# Antibody substitutions at a charged surface of a DUF736 protein

The site posed a problem of mixed chemistry: carboxylates and lysines, which are costly to strip of water, lay beside exposed phenylalanine and proline rings. The target was a DUF736 domain-containing protein from Pseudomonadota, and the binder was an antibody Fv.

Target sequence: MKIGQIVKTANGFEGTLHTLTVKASLQLVPTESDNEKAPGFRVMADGIEIGAAWEKTSKADKPYLSVKLDDPAFPAPVYAVASVPADGEASDLRFERQKKKKED

Starting design: VH: QVQLVQSGAEVKKPGSSVKVSCKASGGSFSDHAYHWVRQAPGQGLEWIGRIIPIYGTTNYNQKFKGRATITADKSTSTAYMELSSLRSEDTAVYYCARSASNVIRLLAYWGQGTLVTVSS VL: QIQLTQSPSSLSASVGDRVTITCSASSSVVFIYWYQQKPGKAPKAWIYYTYVLQSGVPSRFSGSGSGTDYTLTISSLQPEDFATYYCQQSDGGITTFGGGTKVEIK

Modelled complex:
């Protein structure tokens, strides 16, 4: 399910978040950290940091962005993925339902 | 601390093959990309290819496709690059490098290099 | 495969000079990465995501650019900056390096 889109910019990525209840501009800004466990990007929505993103390589050897949005107004974190966009093109930001954890 | 330790220098004849090893320590092995980059004397850096051991997937510079084979052994945390049909133009220092996990396109850690000399 | 062309191939400059190295891509890339290499040593990661300095890199270094045209700038050249600098990209899972720029101190 598409919840927005991402485009490349000089300083990272920009895009939109548009769901039934949320409409915001997004900015993915590189993180300045030596810690490899830290995300590669901070996610800003209309100037407010609401999450993090990681560039990853899929099993099909394709680069993508993994995005976590965790605003206090959300009932749960929102996870989404997008292909890394080519210059001049937009990539869909697609909602990714969390897998049910196995507790028994 | 991440360390990449490569096998020692080799002298090879034209037409033969060489296999260089790169042993990783100081972090997890399988979930990072391992690259091979060579540098001929007085020349620039030339990417050969890379492997992501957890997936077993490889990519190669088109120039080396058919001659280079990159593999990994998870049990020994070691990456390998084999170059066949050697020519004198293959004389170079061969480096392995590992990406940073949070900046996956950055070759963040480098081995000491392995000199391969191809002469008759 | 995306080719990276660095300019100049070498330069000589005095301590305190402003130095600019260019890296031009044959087609647009997402980010450029920079490496410093001193003679007899492996390259070191220097700048990532086009402009973010690696830890320990002096603030006199900066990176900029977008699309096909990228630069590395040293605002006030120091003797320890004598090295060869390489740009790199990895779009599509294929890595290429520029030809390098050798910086010599007069």
């Amino acid at each position: 399910m598409k919840i927005g889109q991402i485009v490349k910019t000089a300083n990272g990525f920009e895009g939109t978040l548009h769901t039934l209840t949320v409409k915001a501009s997004l900015q993915l800004v590189p993180t300045e950290s030596d810690n490899e466990k830290a995300p590669g990007f901070r996610v800003m929505a209309d100037g407010i940091e609401i999450g993090a993103a990681w560039e990853k390589t899929s099993k099909a050897d394709k680069p993508y962005l993994s995005v976590k949005l965790d605003d206090p107004a959300f009932p749960a974190p929102v996870y989404a993925v997008a292909s890394v966009p080519a210059d001049g093109e937009a990539s869909d930001l697609r909602f990714e339902r969390q897998k049910k954890k196995k507790e028994d | 601390q991440v360390q990449l330790v490569q096998s020692g220098a080799e002298v090879k004849k034209p037409g033969s093959s060489v296999k260089v090893s790169c042993k990783a320590s100081g972090g997890s092995f399988s979930d990072h990309a391992y690259h091979w980059v060579r540098q001929a004397p007085g020349q620039g850096l030339e990417w050969i290819g890379r492997i992501i051991p957890i997936y077993g997937t490889t990519n190669y510079n088109q120039k080396f496709k058919g001659r280079a084979t990159i593999t990994a052994d998870k049990s020994t945390s070691t990456a390998y690059m084999e170059l066949s049909s050697l020519r004198s133009e293959d004389t170079a220092v061969y480096y392995c490098a590992r990406s940073a996990s949070n900046v996956i396109r950055l070759l963040a850690y480098w081995g000491q290099g392995t000199l391969v000399t191809v002469s008759s | 495969q995306i080719q990276l062309t660095q300019s100049p191939s070498s330069l000589s400059a005095s301590v305190g000079d402003r130095v600019t190295i260019t890296c031009s891509a044959s087609s647009s890339v997402v980010f450029i990465y920079w490496y410093q290499q001193k003679p007899g040593k492996a390259p070191k990661a220097w700048i990532y995501y086009t402009y973010v300095l690696q830890s320990g890199v002096p603030s006199r270094f900066s990176g900029s650019g977008s699309g096909t045209d990228y630069t590395l700038t040293i605002s006030s050249l120091q003797p320890e900056d004598f090295a060869t600098y390489y740009c790199q990209q990895s779009d599509g899972g294929i890595t290429t390096f520029g030809g390098g720029t050798k910086v010599e101190i007069k």

All structures and changes in binding were computed, and none was measured. H: and L: mark the antibody's heavy and light chains, unprefixed residues belong to the target, and numbering is sequential along each chain.

## The acidic loop and neighboring rings

Trial 1 combined H:p.Ile52Leu, where isoleucine lay against Thr57, with H:p.Ala108Lys, where alanine had no stable contact. The pair outperformed the start in silico and became the running best. Leucine still met Thr57, while lysine formed a salt bridge with Glu36 and a hydrogen bond to the Asp34 backbone. Charge pairing plausibly helped, although neither substitution was tested alone.

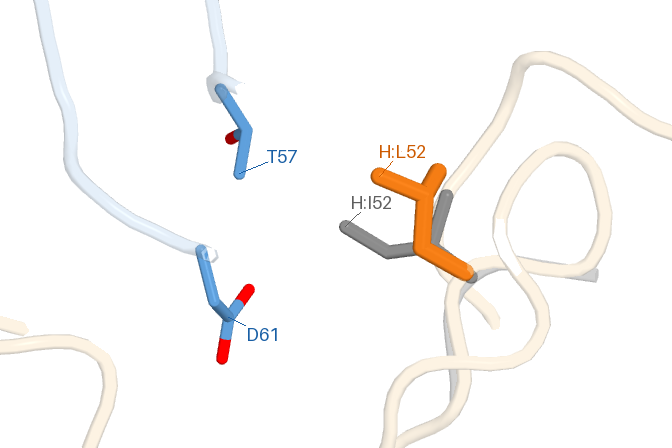
H:p.Ile52Leu near Thr57 and Asp61, with the old side chain gray, the new one orange and target residues blue. Dashes in these pictures mark polar contacts in a single prediction; some don't hold up in repeat predictions, and the text doesn't count them.

Trial 2 applied H:p.Lys108Ala to that partner of Asp34 and Glu36, with H:p.Ser28Thr, L:p.Val29Ile and L:p.Thr50Asp at positions lacking stable contacts. The variant was predicted to bind more weakly. It could not be placed reliably on the target, so the lost lysine was only a suspect among four changes.

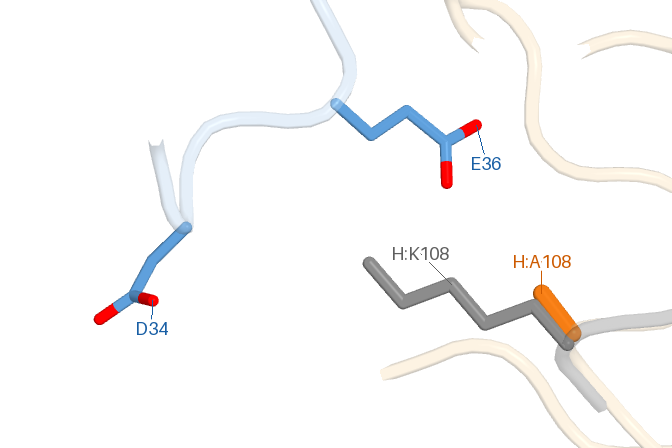
H:p.Lys108Ala near Asp34 and Glu36.

In trial 3, L:p.Tyr49Val replaced a CDR-L2 ring resting on Pro30 and Phe41. It underperformed badly in silico. No dependable model of the complex emerged, but valine was probably too short to cover those target rings.

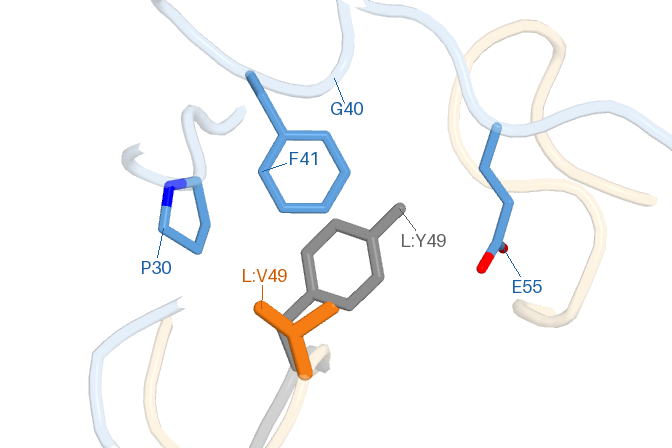
L:p.Tyr49Val near Pro30, Phe41 and Glu55.

Trial 4 paired H:p.Lys108Arg, at the Glu36 salt bridge, with L:p.Ser55Arg; both old residues hydrogen-bonded to Asp34. Predicted binding was about the same, and the running best stood. H:Arg108 preserved the lysine's bonds, suggesting that either cation could serve, while L:Arg55 leaned on Asp34 without a hydrogen bond.

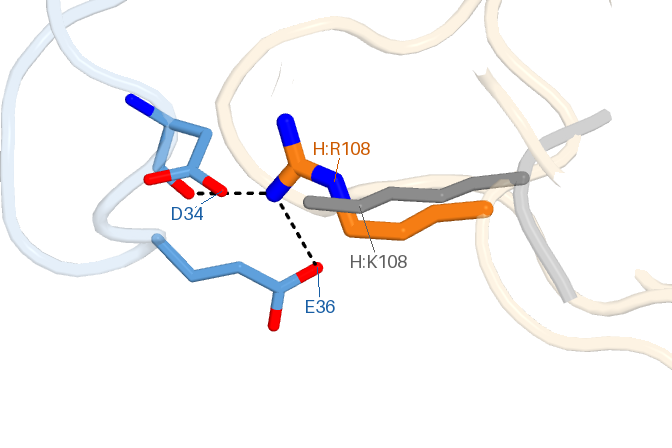
H:p.Lys108Arg beside Asp34 and Glu36.

Trial 5 changed the same partner of Asp34 and Glu36 alone, through H:p.Lys108Asn. This design was predicted to bind far more weakly, and its placement was uncertain. Asparagine, like alanine, lacks the charge and reach that presumably suited lysine and arginine to this acidic loop, though that did not fully explain so large a drop.

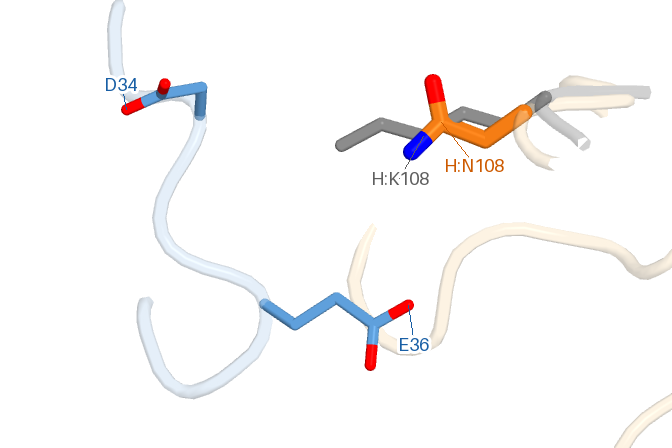
H:p.Lys108Asn beside Asp34 and Glu36.

Trial 6 introduced H:p.Arg50Glu at a salt bridge with Asp61, H:p.Ser101Lys and H:p.Tyr109Asn at hydrogen bonds to Glu36, and L:p.Val30Tyr against Lys8 and Phe13. The set greatly underperformed in silico and gave no trustworthy structure. Repulsion between the new glutamate and Asp61 was one possible cause.

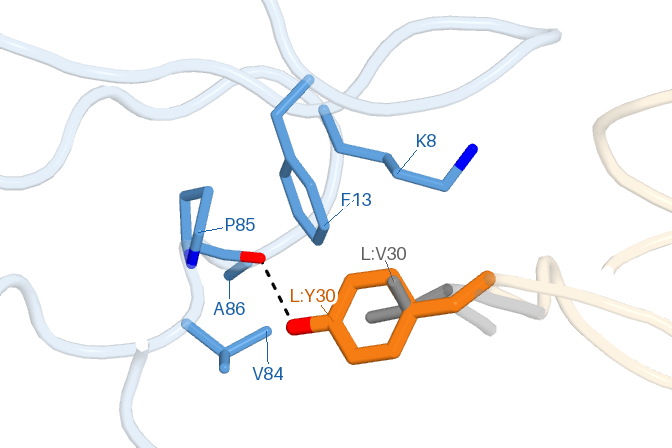
L:p.Val30Tyr near Lys8, Phe13 and Val84.

## The stretch from Glu55 to Pro63

In trial 7, H:p.Ile104Pro altered a CDR-H3 residue that touched Glu55 and Lys56. The variant was predicted to bind more tightly and became the running best. Proline kept only the Glu55 contact; L:Tyr49 gained a hydrogen bond to Glu55, and H:Arg105 stopped packing against it. Proline's restricted backbone may have favored a loop shape that fitted this strand.

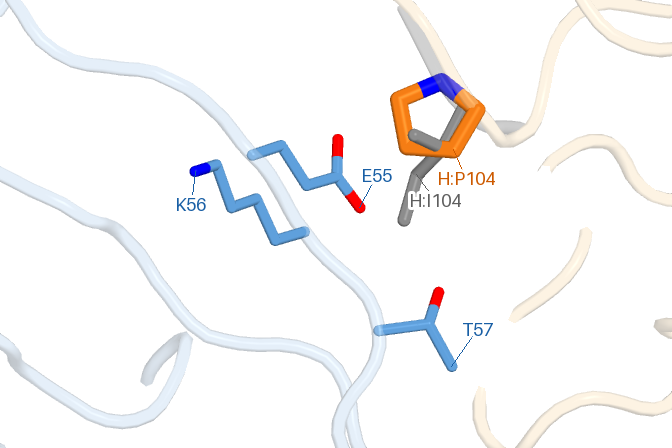
H:p.Ile104Pro near Glu55, Lys56 and Thr57.

Trial 8 combined H:p.Ala100Asn, where alanine grazed Glu36, and H:p.Pro104Arg, against Glu55, with two aromatic exchanges. These were L:p.Phe31Tyr, against Lys8, Phe13 and Phe41, and L:p.Tyr51Trp, against Asn11 and Pro30. Much weaker binding was predicted. Without a reliable structure, crowding by larger rings and loss of the proline remained conjectures.

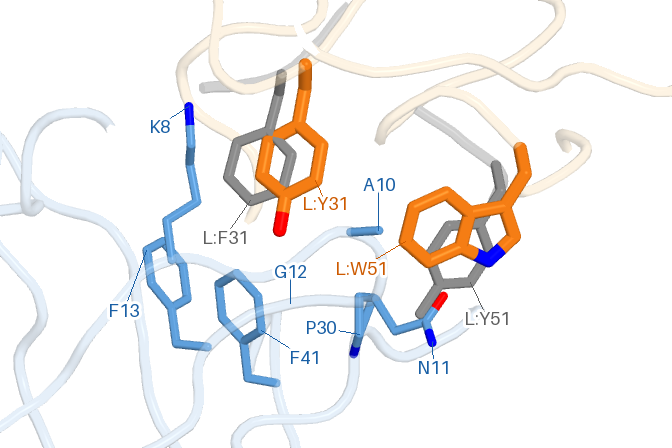
L:p.Tyr51Trp and L:p.Phe31Tyr among Lys8, Asn11, Phe13, Pro30 and Phe41.

Trial 9 tested H:p.Tyr55Gln, whose original CDR-H2 ring lay across Ser58 and Lys59. It underperformed by a wide margin in silico. Glutamine held no stable contact, and packing also disappeared between H:Leu52 and Thr57, L:Val30 and Phe13, and L:Ser66 and Ala10. The broad ring may therefore have helped seat the whole Fv.

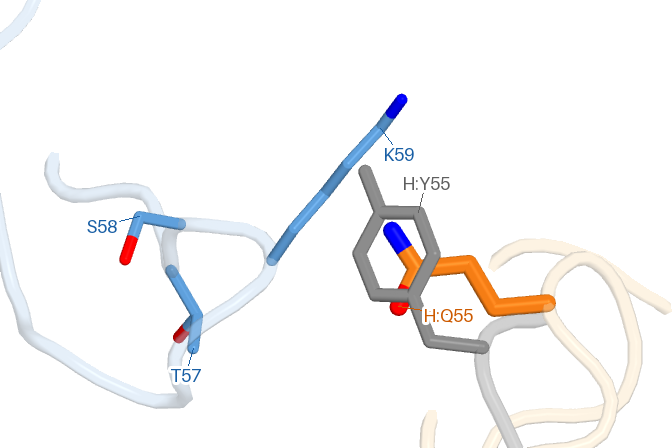
H:p.Tyr55Gln near Thr57, Ser58 and Lys59.

Trial 10 made H:p.Arg50His and H:p.Arg105Tyr at salt bridges with Asp61 and Glu55, respectively. It added H:p.Leu52Ser against Thr57 and L:p.Val52Gln against Pro30 and Glu32. The design was predicted to bind far more weakly, with no well-defined arrangement. Removing both positive charge and nonpolar surface was probably costly, but the effects could not be separated.

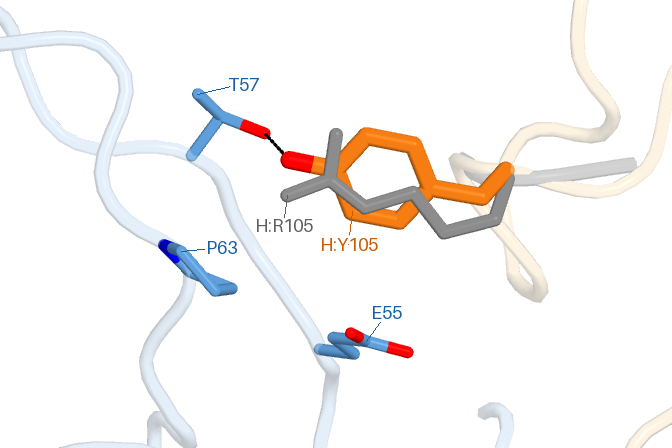
H:p.Arg105Tyr near Glu55, Thr57 and Pro63.

## The surfaces around Lys8 and Asp61

In trial 11, L:p.Val30Ile enlarged a CDR-L1 residue that touched Lys8, Phe13 and Val84 and hydrogen-bonded to Lys8 through its own backbone. The variant roughly matched the running best in silico and was not retained. Isoleucine kept all but the Phe13 contact, so the extra carbon apparently offered little.

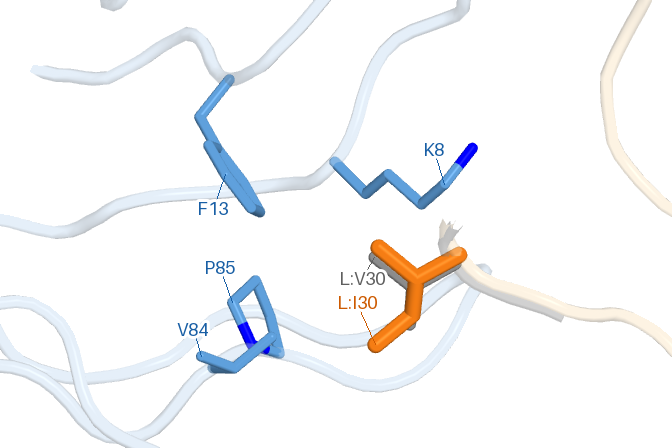
L:p.Val30Ile near Lys8, Phe13, Val84 and Pro85.

Trial 12 introduced H:p.Thr57Ile where threonine only brushed Lys59 and Asp61. Predicted binding hardly moved, and threonine stayed. Isoleucine rested against Asp61, but a hydrocarbon presumably gained little beside a carboxylate.

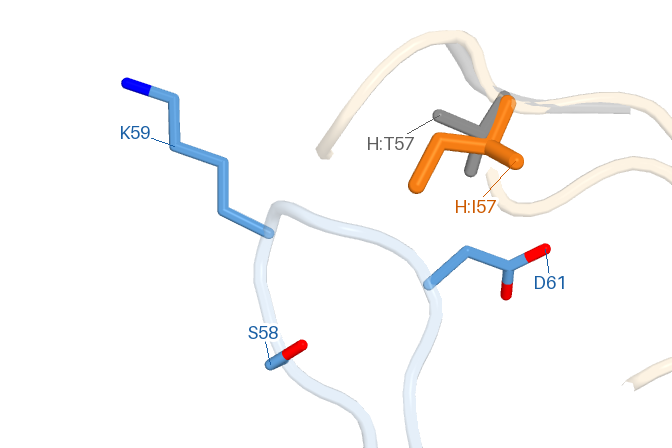
H:p.Thr57Ile near Ser58, Lys59 and Asp61.

Trial 13 placed H:p.Ser101Asn and L:p.Ser28Asn at serines hydrogen-bonded to Glu36 and Asp87, respectively. It also included L:p.Tyr51Lys, at the ring on Asn11 and Pro30, and L:p.Gln54His, which had no stable contact. Together they underperformed in silico. Both asparagines stayed in contact but lost the serines' bonds to the acidic side chains, and lysine bonded to Asn11 but left Pro30. Any of these losses could have contributed.

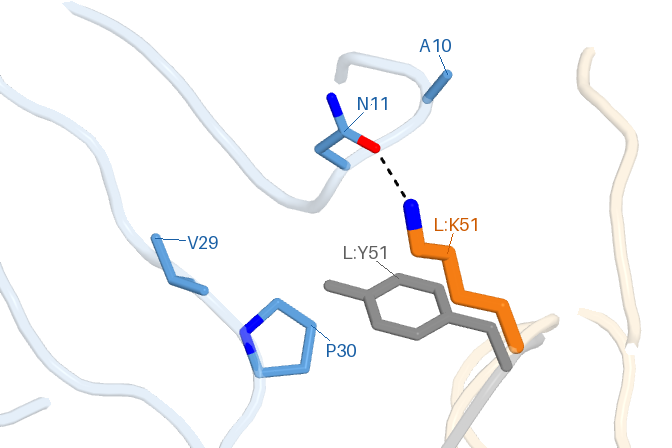
L:p.Tyr51Lys near Ala10, Asn11 and Pro30.

Trial 14 coupled L:p.Val30Thr, against Lys8, Phe13 and Val84, with L:p.Thr95Ser, a CDR-L3 position without stable contact. The pair was about neutral in silico and was not adopted. L:Thr30 engaged only Lys8, suggesting that valine's other contacts were dispensable in this setting.

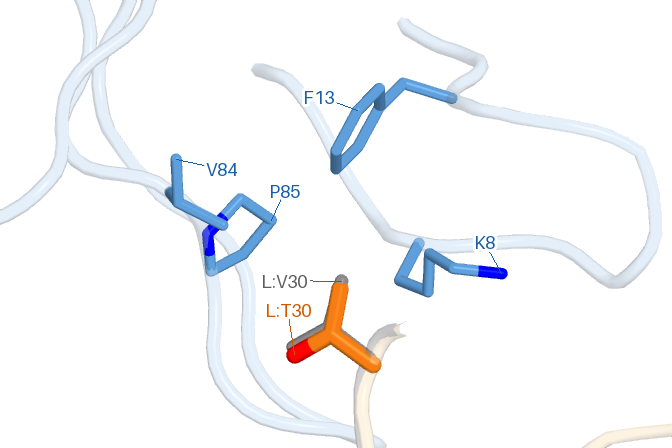
L:p.Val30Thr near Lys8, Phe13, Val84 and Pro85.

Trial 15 repeated L:p.Val30Thr and L:p.Thr95Ser and added L:p.Thr50Asp and L:p.Ile94Pro, neither of whose old residues held a target contact. This design was predicted to bind far more tightly and became the running best.

L:Asp50 formed a salt bridge with Lys8, while L:Thr30 kept valine's contacts and hydrogen-bonded to the Pro85 backbone. H:Thr57 and H:Arg105 gained bonds to the backbones of Lys59 and Asp61, respectively, although the arginine lost its Glu55 salt bridge. Comparison with trial 14 implicated the two added substitutions, perhaps acting with the others. Pairing with Lys8 was the most direct explanation, but L:Pro94, still without stable contact, may have shaped CDR-L3. The same aspartate had not rescued trial 2, which lacked H:Lys108.

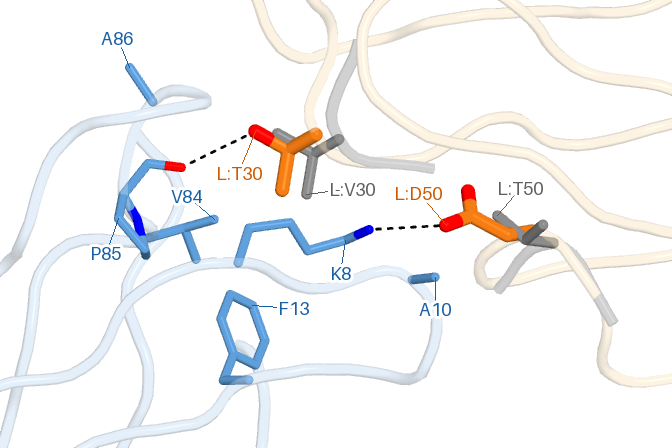
L:p.Val30Thr and L:p.Thr50Asp near Lys8, Phe13, Val84 and Pro85.

Trial 16 changed two hydrogen-bond partners of Asp61 through H:p.Asn59Asp and H:p.Arg105Lys, along with H:p.Ser101Arg at Glu36 and L:p.Tyr51Leu at Asn11 and Pro30. In silico, the combination underperformed severely. H:Asp59 put a negative charge close to Asp61, H:Lys105 and L:Leu51 made only glancing contacts, and H:Thr57 lost its bond to Lys59. H:Arg101 still met Glu36 but lacked serine's side-chain bond. Repulsion and looser packing probably both contributed.

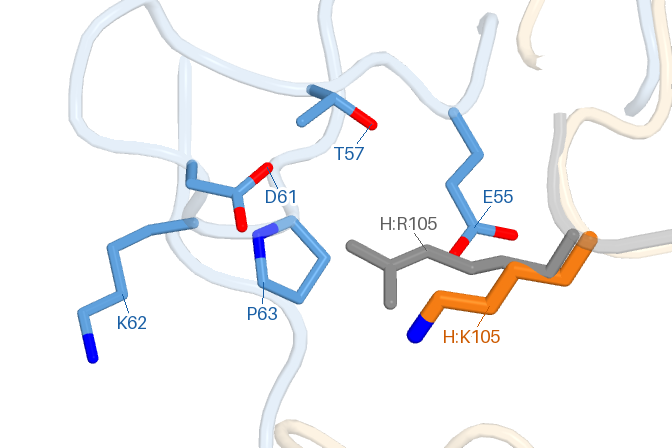
H:p.Arg105Lys near Glu55, Asp61 and Pro63.

Trial 17 joined H:p.Thr57Lys, at the contact with Lys59 and Asp61, to H:p.Ser101Ala, at Glu36. Predicted binding was essentially unchanged, so the running best stood. Lysine lay against Ala60 and Asp61 without the Lys59 bond, and L:Ser55 stopped packing against Asp34. Alanine kept its backbone bond and packing with Glu36, suggesting that the serine hydroxyl was dispensable unless the lysine compensated.

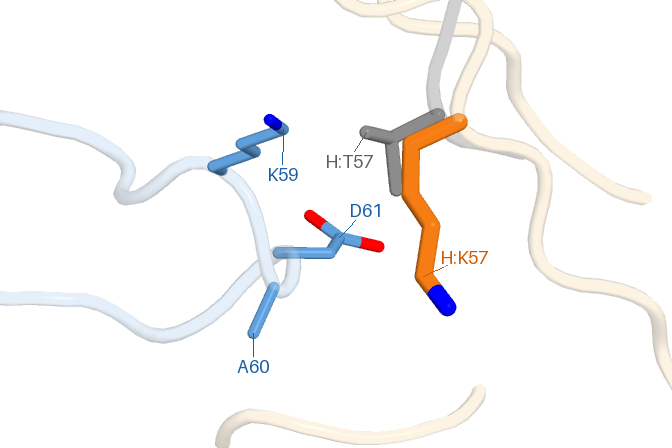
H:p.Thr57Lys near Lys59, Ala60 and Asp61.

## The interface as a whole

The overall best came from trial 15 and was predicted to bind far more tightly than the start. It carried H:p.Ile52Leu, H:p.Ile104Pro, H:p.Ala108Lys, L:p.Val30Thr, L:p.Thr50Asp, L:p.Ile94Pro and L:p.Thr95Ser.

Final design: VH: QVQLVQSGAEVKKPGSSVKVSCKASGGSFSDHAYHWVRQAPGQGLEWIGRILPIYGTTNYNQKFKGRATITADKSTSTAYMELSSLRSEDTAVYYCARSASNVPRLLKYWGQGTLVTVSS VL: QIQLTQSPSSLSASVGDRVTITCSASSSVTFIYWYQQKPGKAPKAWIYYDYVLQSGVPSRFSGSGSGTDYTLTISSLQPEDFATYYCQQSDGGPSTFGGGTKVEIK

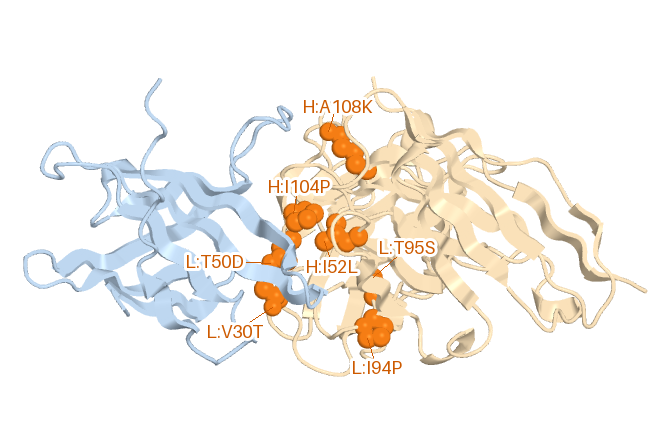
The final complex, with the target pale blue, the binder pale orange and side chains that differ from the start as orange spheres.

The predictions favored locally matched charges. Glu36 was served by lysine or arginine at H:108, alongside H:Arg98 and hydrogen bonds from H:Ser101 and H:Tyr109. Asp61 paired with H:Arg50, H:Asn59 and H:Arg105, and Lys8 with L:Asp50, which was adopted together with L:Thr30, L:Pro94 and L:Ser95. Single substitutions supported tyrosines at H:55 and L:49 and proline at H:104, while L:Phe31 and L:Tyr51 also covered the target's exposed rings. L:30 tolerated valine, isoleucine or threonine, and H:57 accepted varied side chains.

The predictions disfavored a neutral residue at H:108 and smaller, nonaromatic replacements for H:Tyr55 or L:Tyr49. On the less certain evidence of combined substitutions, they also argued against removing L:Tyr51 or placing a carboxylate beside Asp61.